# Tuning a minibinder against a DnaJ C-terminal domain

Target sequence: MDIHCTVPINIAQAVFGTRLKVRTLDGRRMVLKIPPGTSPGQKFRIRAQGVEKNGTRGDQLVEVTVSVPERLSPEQEELFKQFADRAGLKY

Starting binder, 78 residues: MSDAKYEGKTMKELLLEMAPVAAKLYKKNAKDADDEESRKKAREKSLEEAKEEYKKILGGNADAAEMGYKFFKLLMSS

Backbone model:
């Protein structure tokens, strides 16, 4: 049987790529290379790291989500406010 | 004329529209990058080149586009 996990990345990581450390069922950590231009909800497969059942072993599927920062630095917050005011966004 | 194209959009939705532009340019500019300094230069070049396309995403509103570009660039440099 396949197993599923979800790993959040920030938007810079989605744009420019990153390396994620992912824990497998056997307790080992593997490095998963996330390419530039990764979309929210994109899945990556780690072969044979799922559950064994009836002589068949599944894979580990890693779903990547993209988060935006909930906390902005003072500089980021000021620029966002100027952007929102110019664009007519409510916040 | 600018329009209200991003009225009602969240910050996340807008950033997700802007991100593919930078990513496409980064794939091109980083093609031959082999160390962290050249990758950093490629990231900076990609954000600068994306600026004109961001004007299109933001409905041709030059003031909003400049602020949005500066905000997006600051997020990418953190």
């Amino acid at each position: 049987m396949d197993i599923h996990c979800t790993v959040p990345i920030n938007i810079a990581q989605a744009v420019f790529g990153t390396r994620l450390k992912v824990r497998t069922l056997d307790g080992r950590r593997m490095v998963l290379k996330i390419p530039p231009g990764t979309s929210p909800g994109q899945k990556f497969r780690i072969r044979a790291q799922g559950v064994e059942k009836n002589g068949t072993r599944g894979d580990q599927l890693v779903e990547v989500t993209v988060s935006v920062p909930e906390r902005l630095s003072p500089e980021q917050e000021e620029l966002f406010k100027q952007f929102a005011d110019r664009a007519g966004l409510k916040y | 004329m600018s329009d209200a194209k991003y009225e009602g959009k969240t910050m996340k939705e807008l950033l997700l529209e802007m991100a593919p532009v930078a990513a496409k340019l980064y794939k091109k500019n980083a093609k031959d990058a082999d160390d962290e300094e050249s990758r950093k230069k490629a990231r900076e070049k990609s954000l600068e080149e994306a600026k004109e396309e961001y004007k299109k995403i933001l409905g041709g509103n030059a003031d909003a586009a400049e602020m949005g570009y500066k905000f997006f660039k600051l997020l990418m440099s953190s």

The target was a chaperone DnaJ C-terminal domain-containing protein from an unclassified Gemmatimonadota bacterium, possibly just one domain of it. All structures and binding changes described here were computed, and none was measured.

The site combined a hydrophobic helical patch (target I11, A12, V15 and F16), the face of another helix (Q76 to A87), the strand residue V66, and loop residues including P36, V68, P69, L72 and L89. The binder met it mainly with its second and fourth helices. Each design was made from the best one so far, called the parent, and compared with it.

## 1. E7D and F72I

As I read the prediction, replacing E7 with aspartate and F72 with isoleucine was a large loss for binding. In the parent, the binder's loop residue E7 only grazed target G88 and L89, while its F72 lay against target I11. The variant could not be docked reliably. Losing the aromatic ring may have left a gap beside I11, but the two replacements could not be judged separately. Neither was kept.

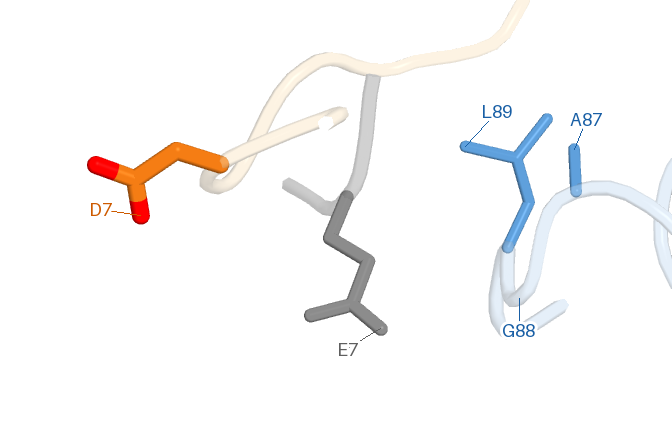
E7D near target A87, G88 and L89, with the variant laid onto the parent's pose, the old side chain gray, the new one orange and target residues blue. The close-ups each come from a single predicted structure, whose polar contacts are dashed; the text goes by what most predictions agree on, which may be fewer bonds.

## 2. A64V

For the A64V variant, the interface was predicted to bind far worse. The binder's A64, in helix 4, had sat against target R86 and A87, and with valine no convincing complex emerged. Valine is bulkier and less comfortable in a helix, so it probably crowded a close approach. Alanine stayed.

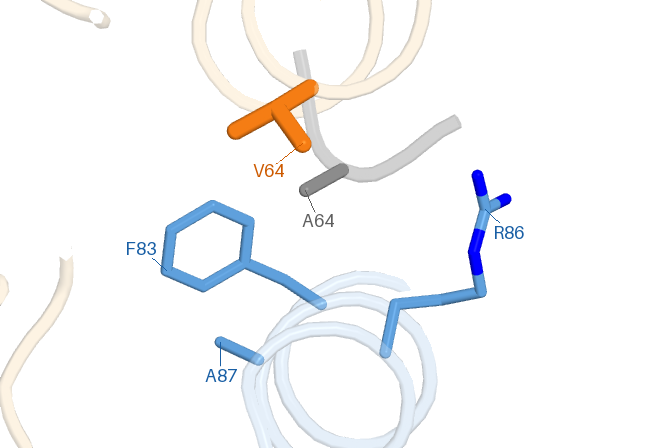
A64V beside target F83, R86 and A87.

## 3. L58F

The predicted affinity of L58F was essentially unaltered. Both side chains at this helix 3 position rested on target F83, while elsewhere the binder's F71 lost contact with target Q76. There seemed to be room for a ring but no reward for one, and the parent was retained.

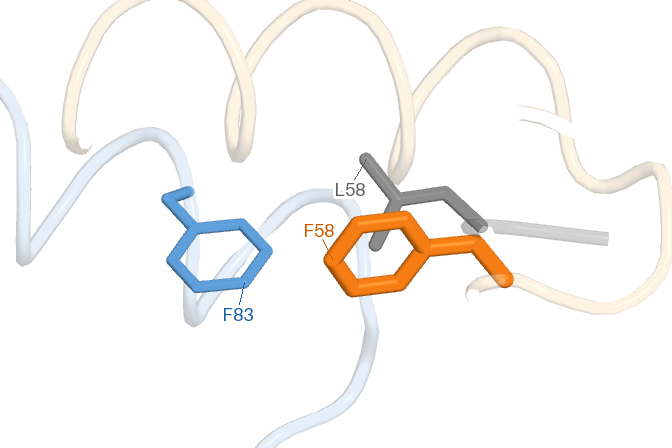
L58F beside target F83.

## 4. L16I and Y26L

L16I with Y26L was predicted to reduce affinity sharply relative to the parent. In the binder's helix 2, L16 had touched target V66, and Y26 had covered target F16 and P36. The variant's position on the target was uncertain. Aromatic rings pair well with phenylalanine and proline, so Y26L may have cost useful packing, though isoleucine's branching could also have contributed. Both were discarded.

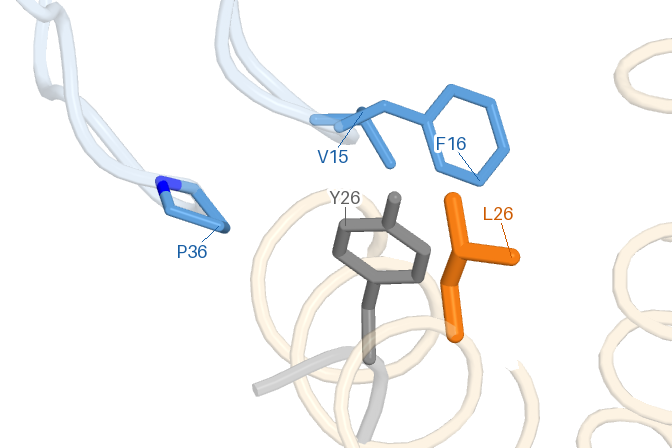
Y26L with target V15, F16 and P36.

## 5. E7G

What E7G produced in the model was weaker binding. The binder's glutamate had only brushed target G88 and L89, so lost contacts hardly explained why the variant had no dependable placement. Glycine may have made the loop too flexible. E7 remained.

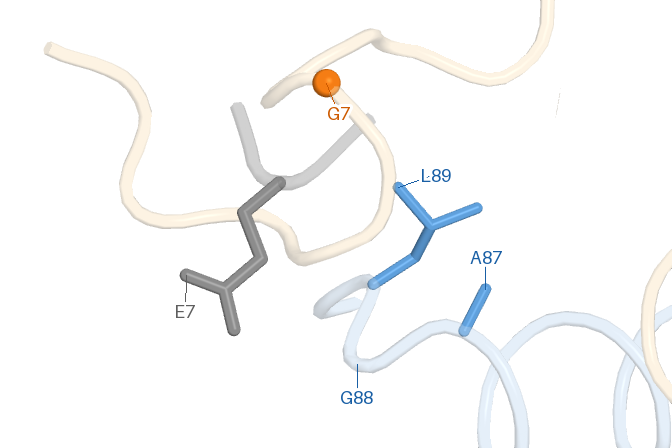
E7G near target A87, G88 and L89, with the variant laid onto the parent's pose.

## 6. M67L and F71L

I read M67L with F71L as a heavy predicted loss for binding. Both positions lay in the binder's helix 4, where M67 had contacted target Q82, F83 and R86, and F71 had nestled among target L72, Q76, L79 and F80. No trustworthy arrangement was found for the variant. Either replacement could have disturbed this broad packing surface, and the pair was dropped.

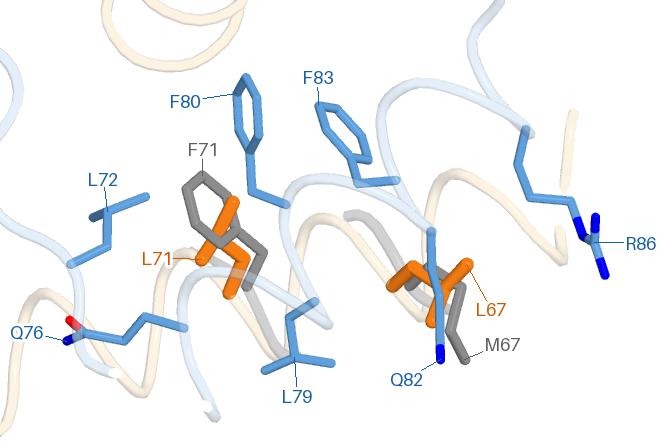
M67L and F71L with target L72, Q76, L79, F80, Q82, F83 and R86.

## 7. L47M and M67N

With L47M and M67N, the modelled interface bound much worse. The binder's L47, in helix 3, had leaned on target F16, and its M67 on target Q82, F83 and R86. The new complex was too uncertain to interpret. Short, polar asparagine seemed a poor partner for the F83 ring, although its effect was not separated from that of L47M. The parent stood.

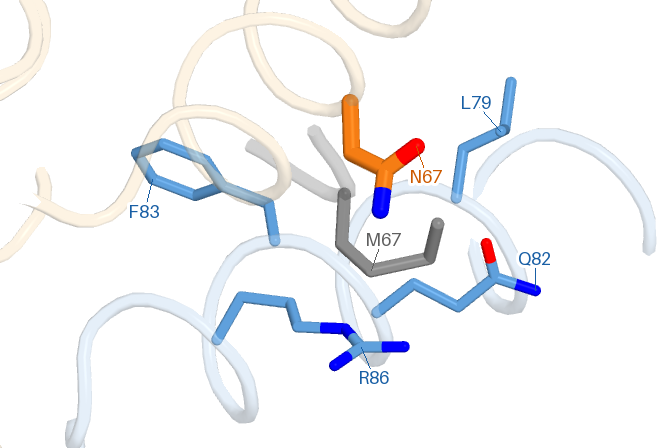
M67N with target L79, Q82, F83 and R86.

## 8. F71I

Predicted affinity for F71I was severely compromised. The binder's ring had spanned target L72, Q76, L79 and F80, and without it the model settled on no clear binding mode. Isoleucine is also hydrophobic, so the position apparently needed the size or flat shape of phenylalanine, which was retained.

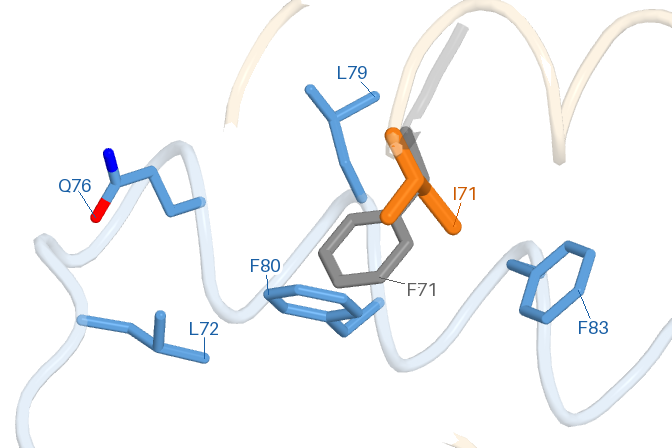
F71I among target L72, Q76, L79, F80 and F83.

## 9. K70E

Compared with the parent, K70E was predicted to reduce affinity greatly. The binder's K70, in helix 4, had lain along target L79, whereas the variant could not be placed with confidence. Glutamate offers less hydrocarbon for packing, and its negative charge may have been unwelcome near a target helix carrying E75, E77 and E78. Lysine stayed.

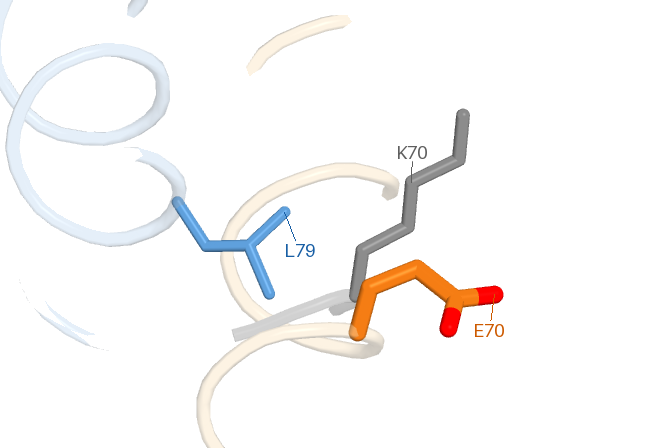
K70E beside target L79.

## 10. L75I

L75I produced about the same computed binding as the parent. At this helix 4 position, leucine had touched target P69, while isoleucine touched target Q76 instead. The binder's L15 also picked up target V68. These shifts seemed to balance out, and the replacement was not adopted.

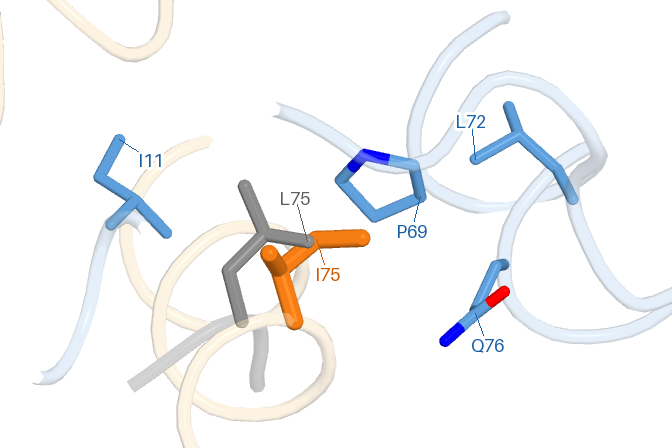
L75I with target I11, P69, L72 and Q76.

## 11. L16D

As I see the prediction, L16D was a major loss for binding. The binder's L16 had rested on target V66, and aspartate left the docking unresolved. Burying a carboxylate against a nonpolar side chain strips away its water with little in return, a likely reason for the result. Leucine was kept.

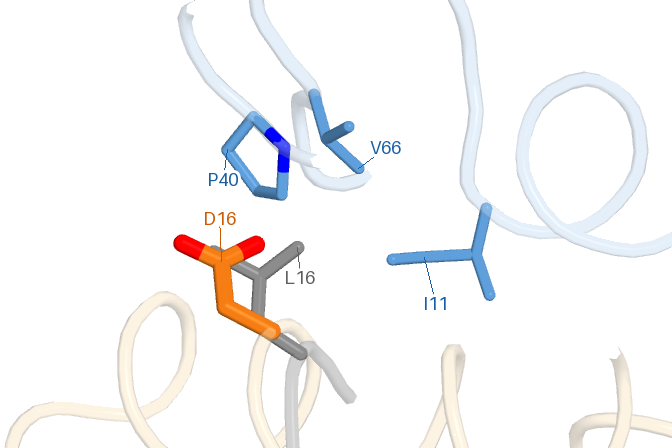
L16D with target I11, P40 and V66.

## 12. M67L

For M67L alone, the interface was predicted to bind better. Leucine met the same target residues as methionine, namely Q82, F83 and R86, so contacts alone did not explain the gain. Being less flexible, leucine may have filled the space at a smaller cost in lost motion. The result also pointed to F71L as the likely problem in design 6. This variant became the parent.

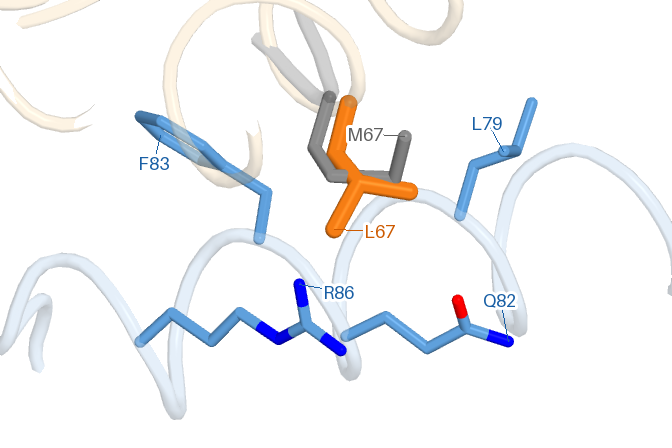
M67L with target L79, Q82, F83 and R86.

## 13. L14F

Predicted affinity for L14F was improved. In the parent, the binder's L14 in helix 2 touched target F83 and L89, and phenylalanine kept those partners. Its broader surface plausibly filled the hydrophobic space between them more completely. L14F was carried forward alongside M67L.

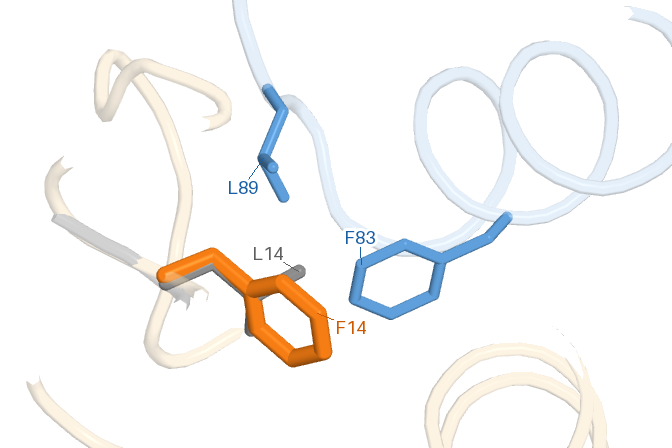
L14F with target F83 and L89.

## 14. Y6F and L74S

Y6F with L74S was predicted to enhance affinity over the parent. In the binder's helix 1, either ring at position 6 lay on target L89. In helix 4, L74 had touched target E75 and Q76, whereas serine stayed against Q76 and hydrogen-bonded to it through both backbone and side chain. The binder's L75 gained contact with target I11, while its A64 lost target R86 and its S78 lost a hydrogen bond to target Q76.

A small polar residue plausibly suited the glutamine, but neither replacement was tested alone. Both entered the new parent.

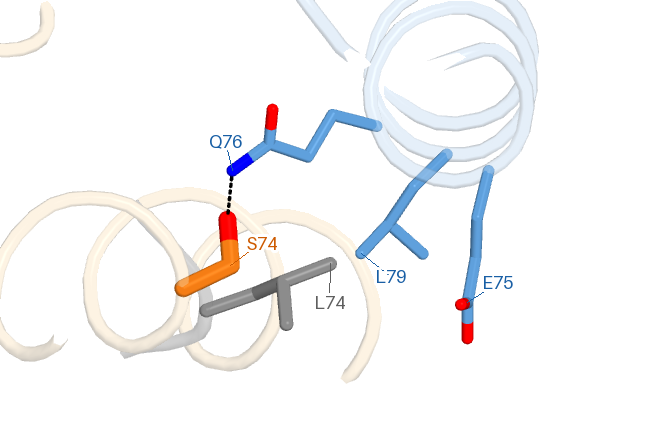
L74S with target E75, Q76 and L79.

## 15. A4L and E7K

What A4L and E7K produced was virtually unaltered binding in the model. The binder's position 4, in helix 1, made no lasting target contact with either side chain. Its E7 had skimmed target A87 and G88, and K7 formed a backbone-to-backbone hydrogen bond with A87. That bond did not use the lysine side chain and brought no evident net benefit. Neither replacement was retained.

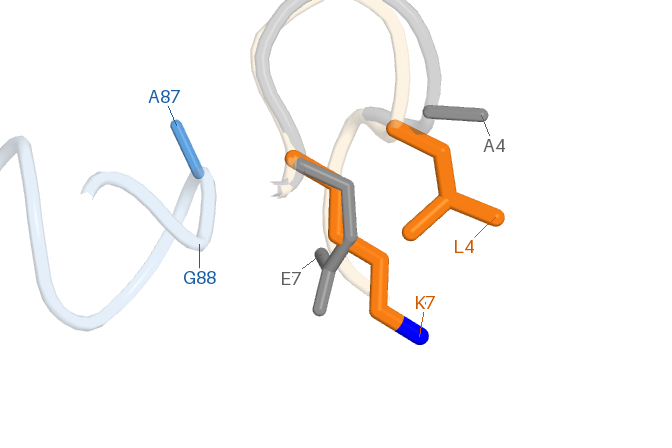
A4L and E7K with target A87 and G88.

## 16. F71L

I take F71L, made alone on this parent, as a large predicted loss for binding. Leucine still reached target Q76 and F80 but no longer met L72 or L79. The binder's S74 lost its packing and backbone hydrogen bond with target Q76, and its L75 lost target I11, although its L15 gained target V68. Together with design 8, this suggested that the ring both filled its pocket and held neighbouring residues in place. F71 stayed.

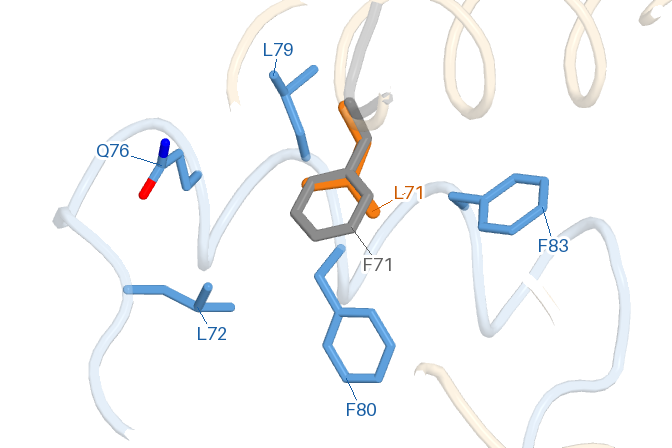
F71L among target L72, Q76, L79, F80 and F83.

## 17. F6Y and M11L

For the variant with F6Y and M11L, the interface was predicted to bind worse. The restored tyrosine touched target A87 as well as L89. In the binder's helix 2, L11 kept methionine's contact with target F80 and added V68. The added contacts did not explain the decline, and neither replacement could be singled out. Both were rejected.

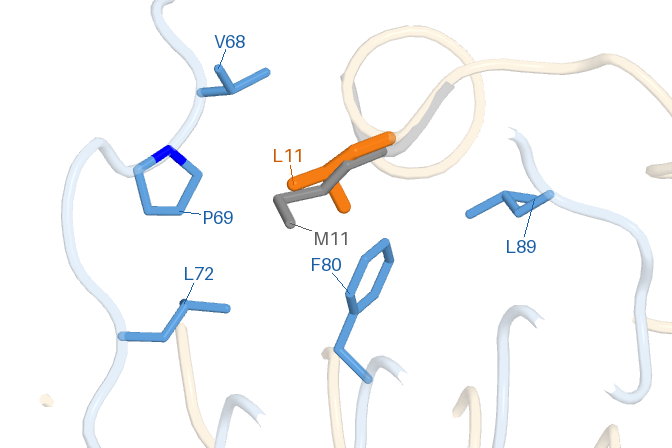
M11L with target V68, P69, L72, F80 and L89.

## What the target wanted

The best binder was design 14, carrying Y6F, L14F, M67L and L74S. Its interface was modelled with confidence, and it was predicted to bind far better than the starting design.

Final sequence: MSDAKFEGKTMKEFLLEMAPVAAKLYKKNAKDADDEESRKKAREKSLEEAKEEYKKILGGNADAAELGYKFFKSLMSS

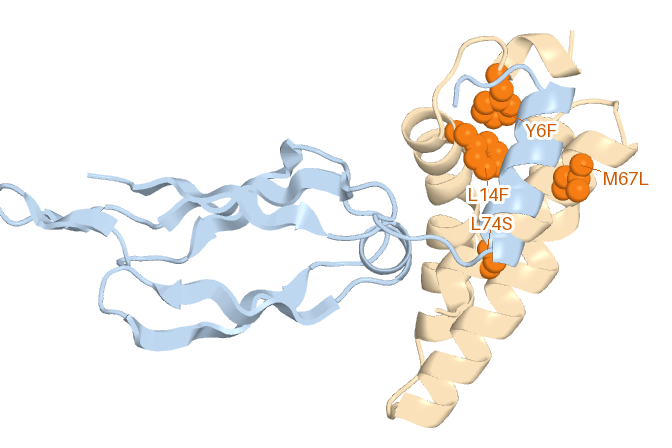
The final complex, with the target pale blue, the binder pale orange and the side chains that differ from the start as orange spheres.

The predictions favored close hydrophobic packing along the target's Q76 to A87 helix. The binder was best served by phenylalanine at 71 against target L72, L79 and F80, phenylalanine at 14 against target F83 and L89, and leucine at 67 against target F83. They also favored a small alanine at binder position 64, lysine at 70 and nonpolar leucine at 16. Serine at 74, hydrogen-bonding to target Q76, and phenylalanine at 6 were supported as a pair.

On the other side of the site, the binder's L15, Y26, L47 and M76 covered the target's I11 to F16 patch, though none was varied alone. The predictions argued against smaller aliphatic residues at binder position 71, valine at 64, acidic residues at 16 or 70, and glycine at 7. Extra contacts did not guarantee a predicted gain, and fit appeared to matter more than simply adding hydrophobic bulk.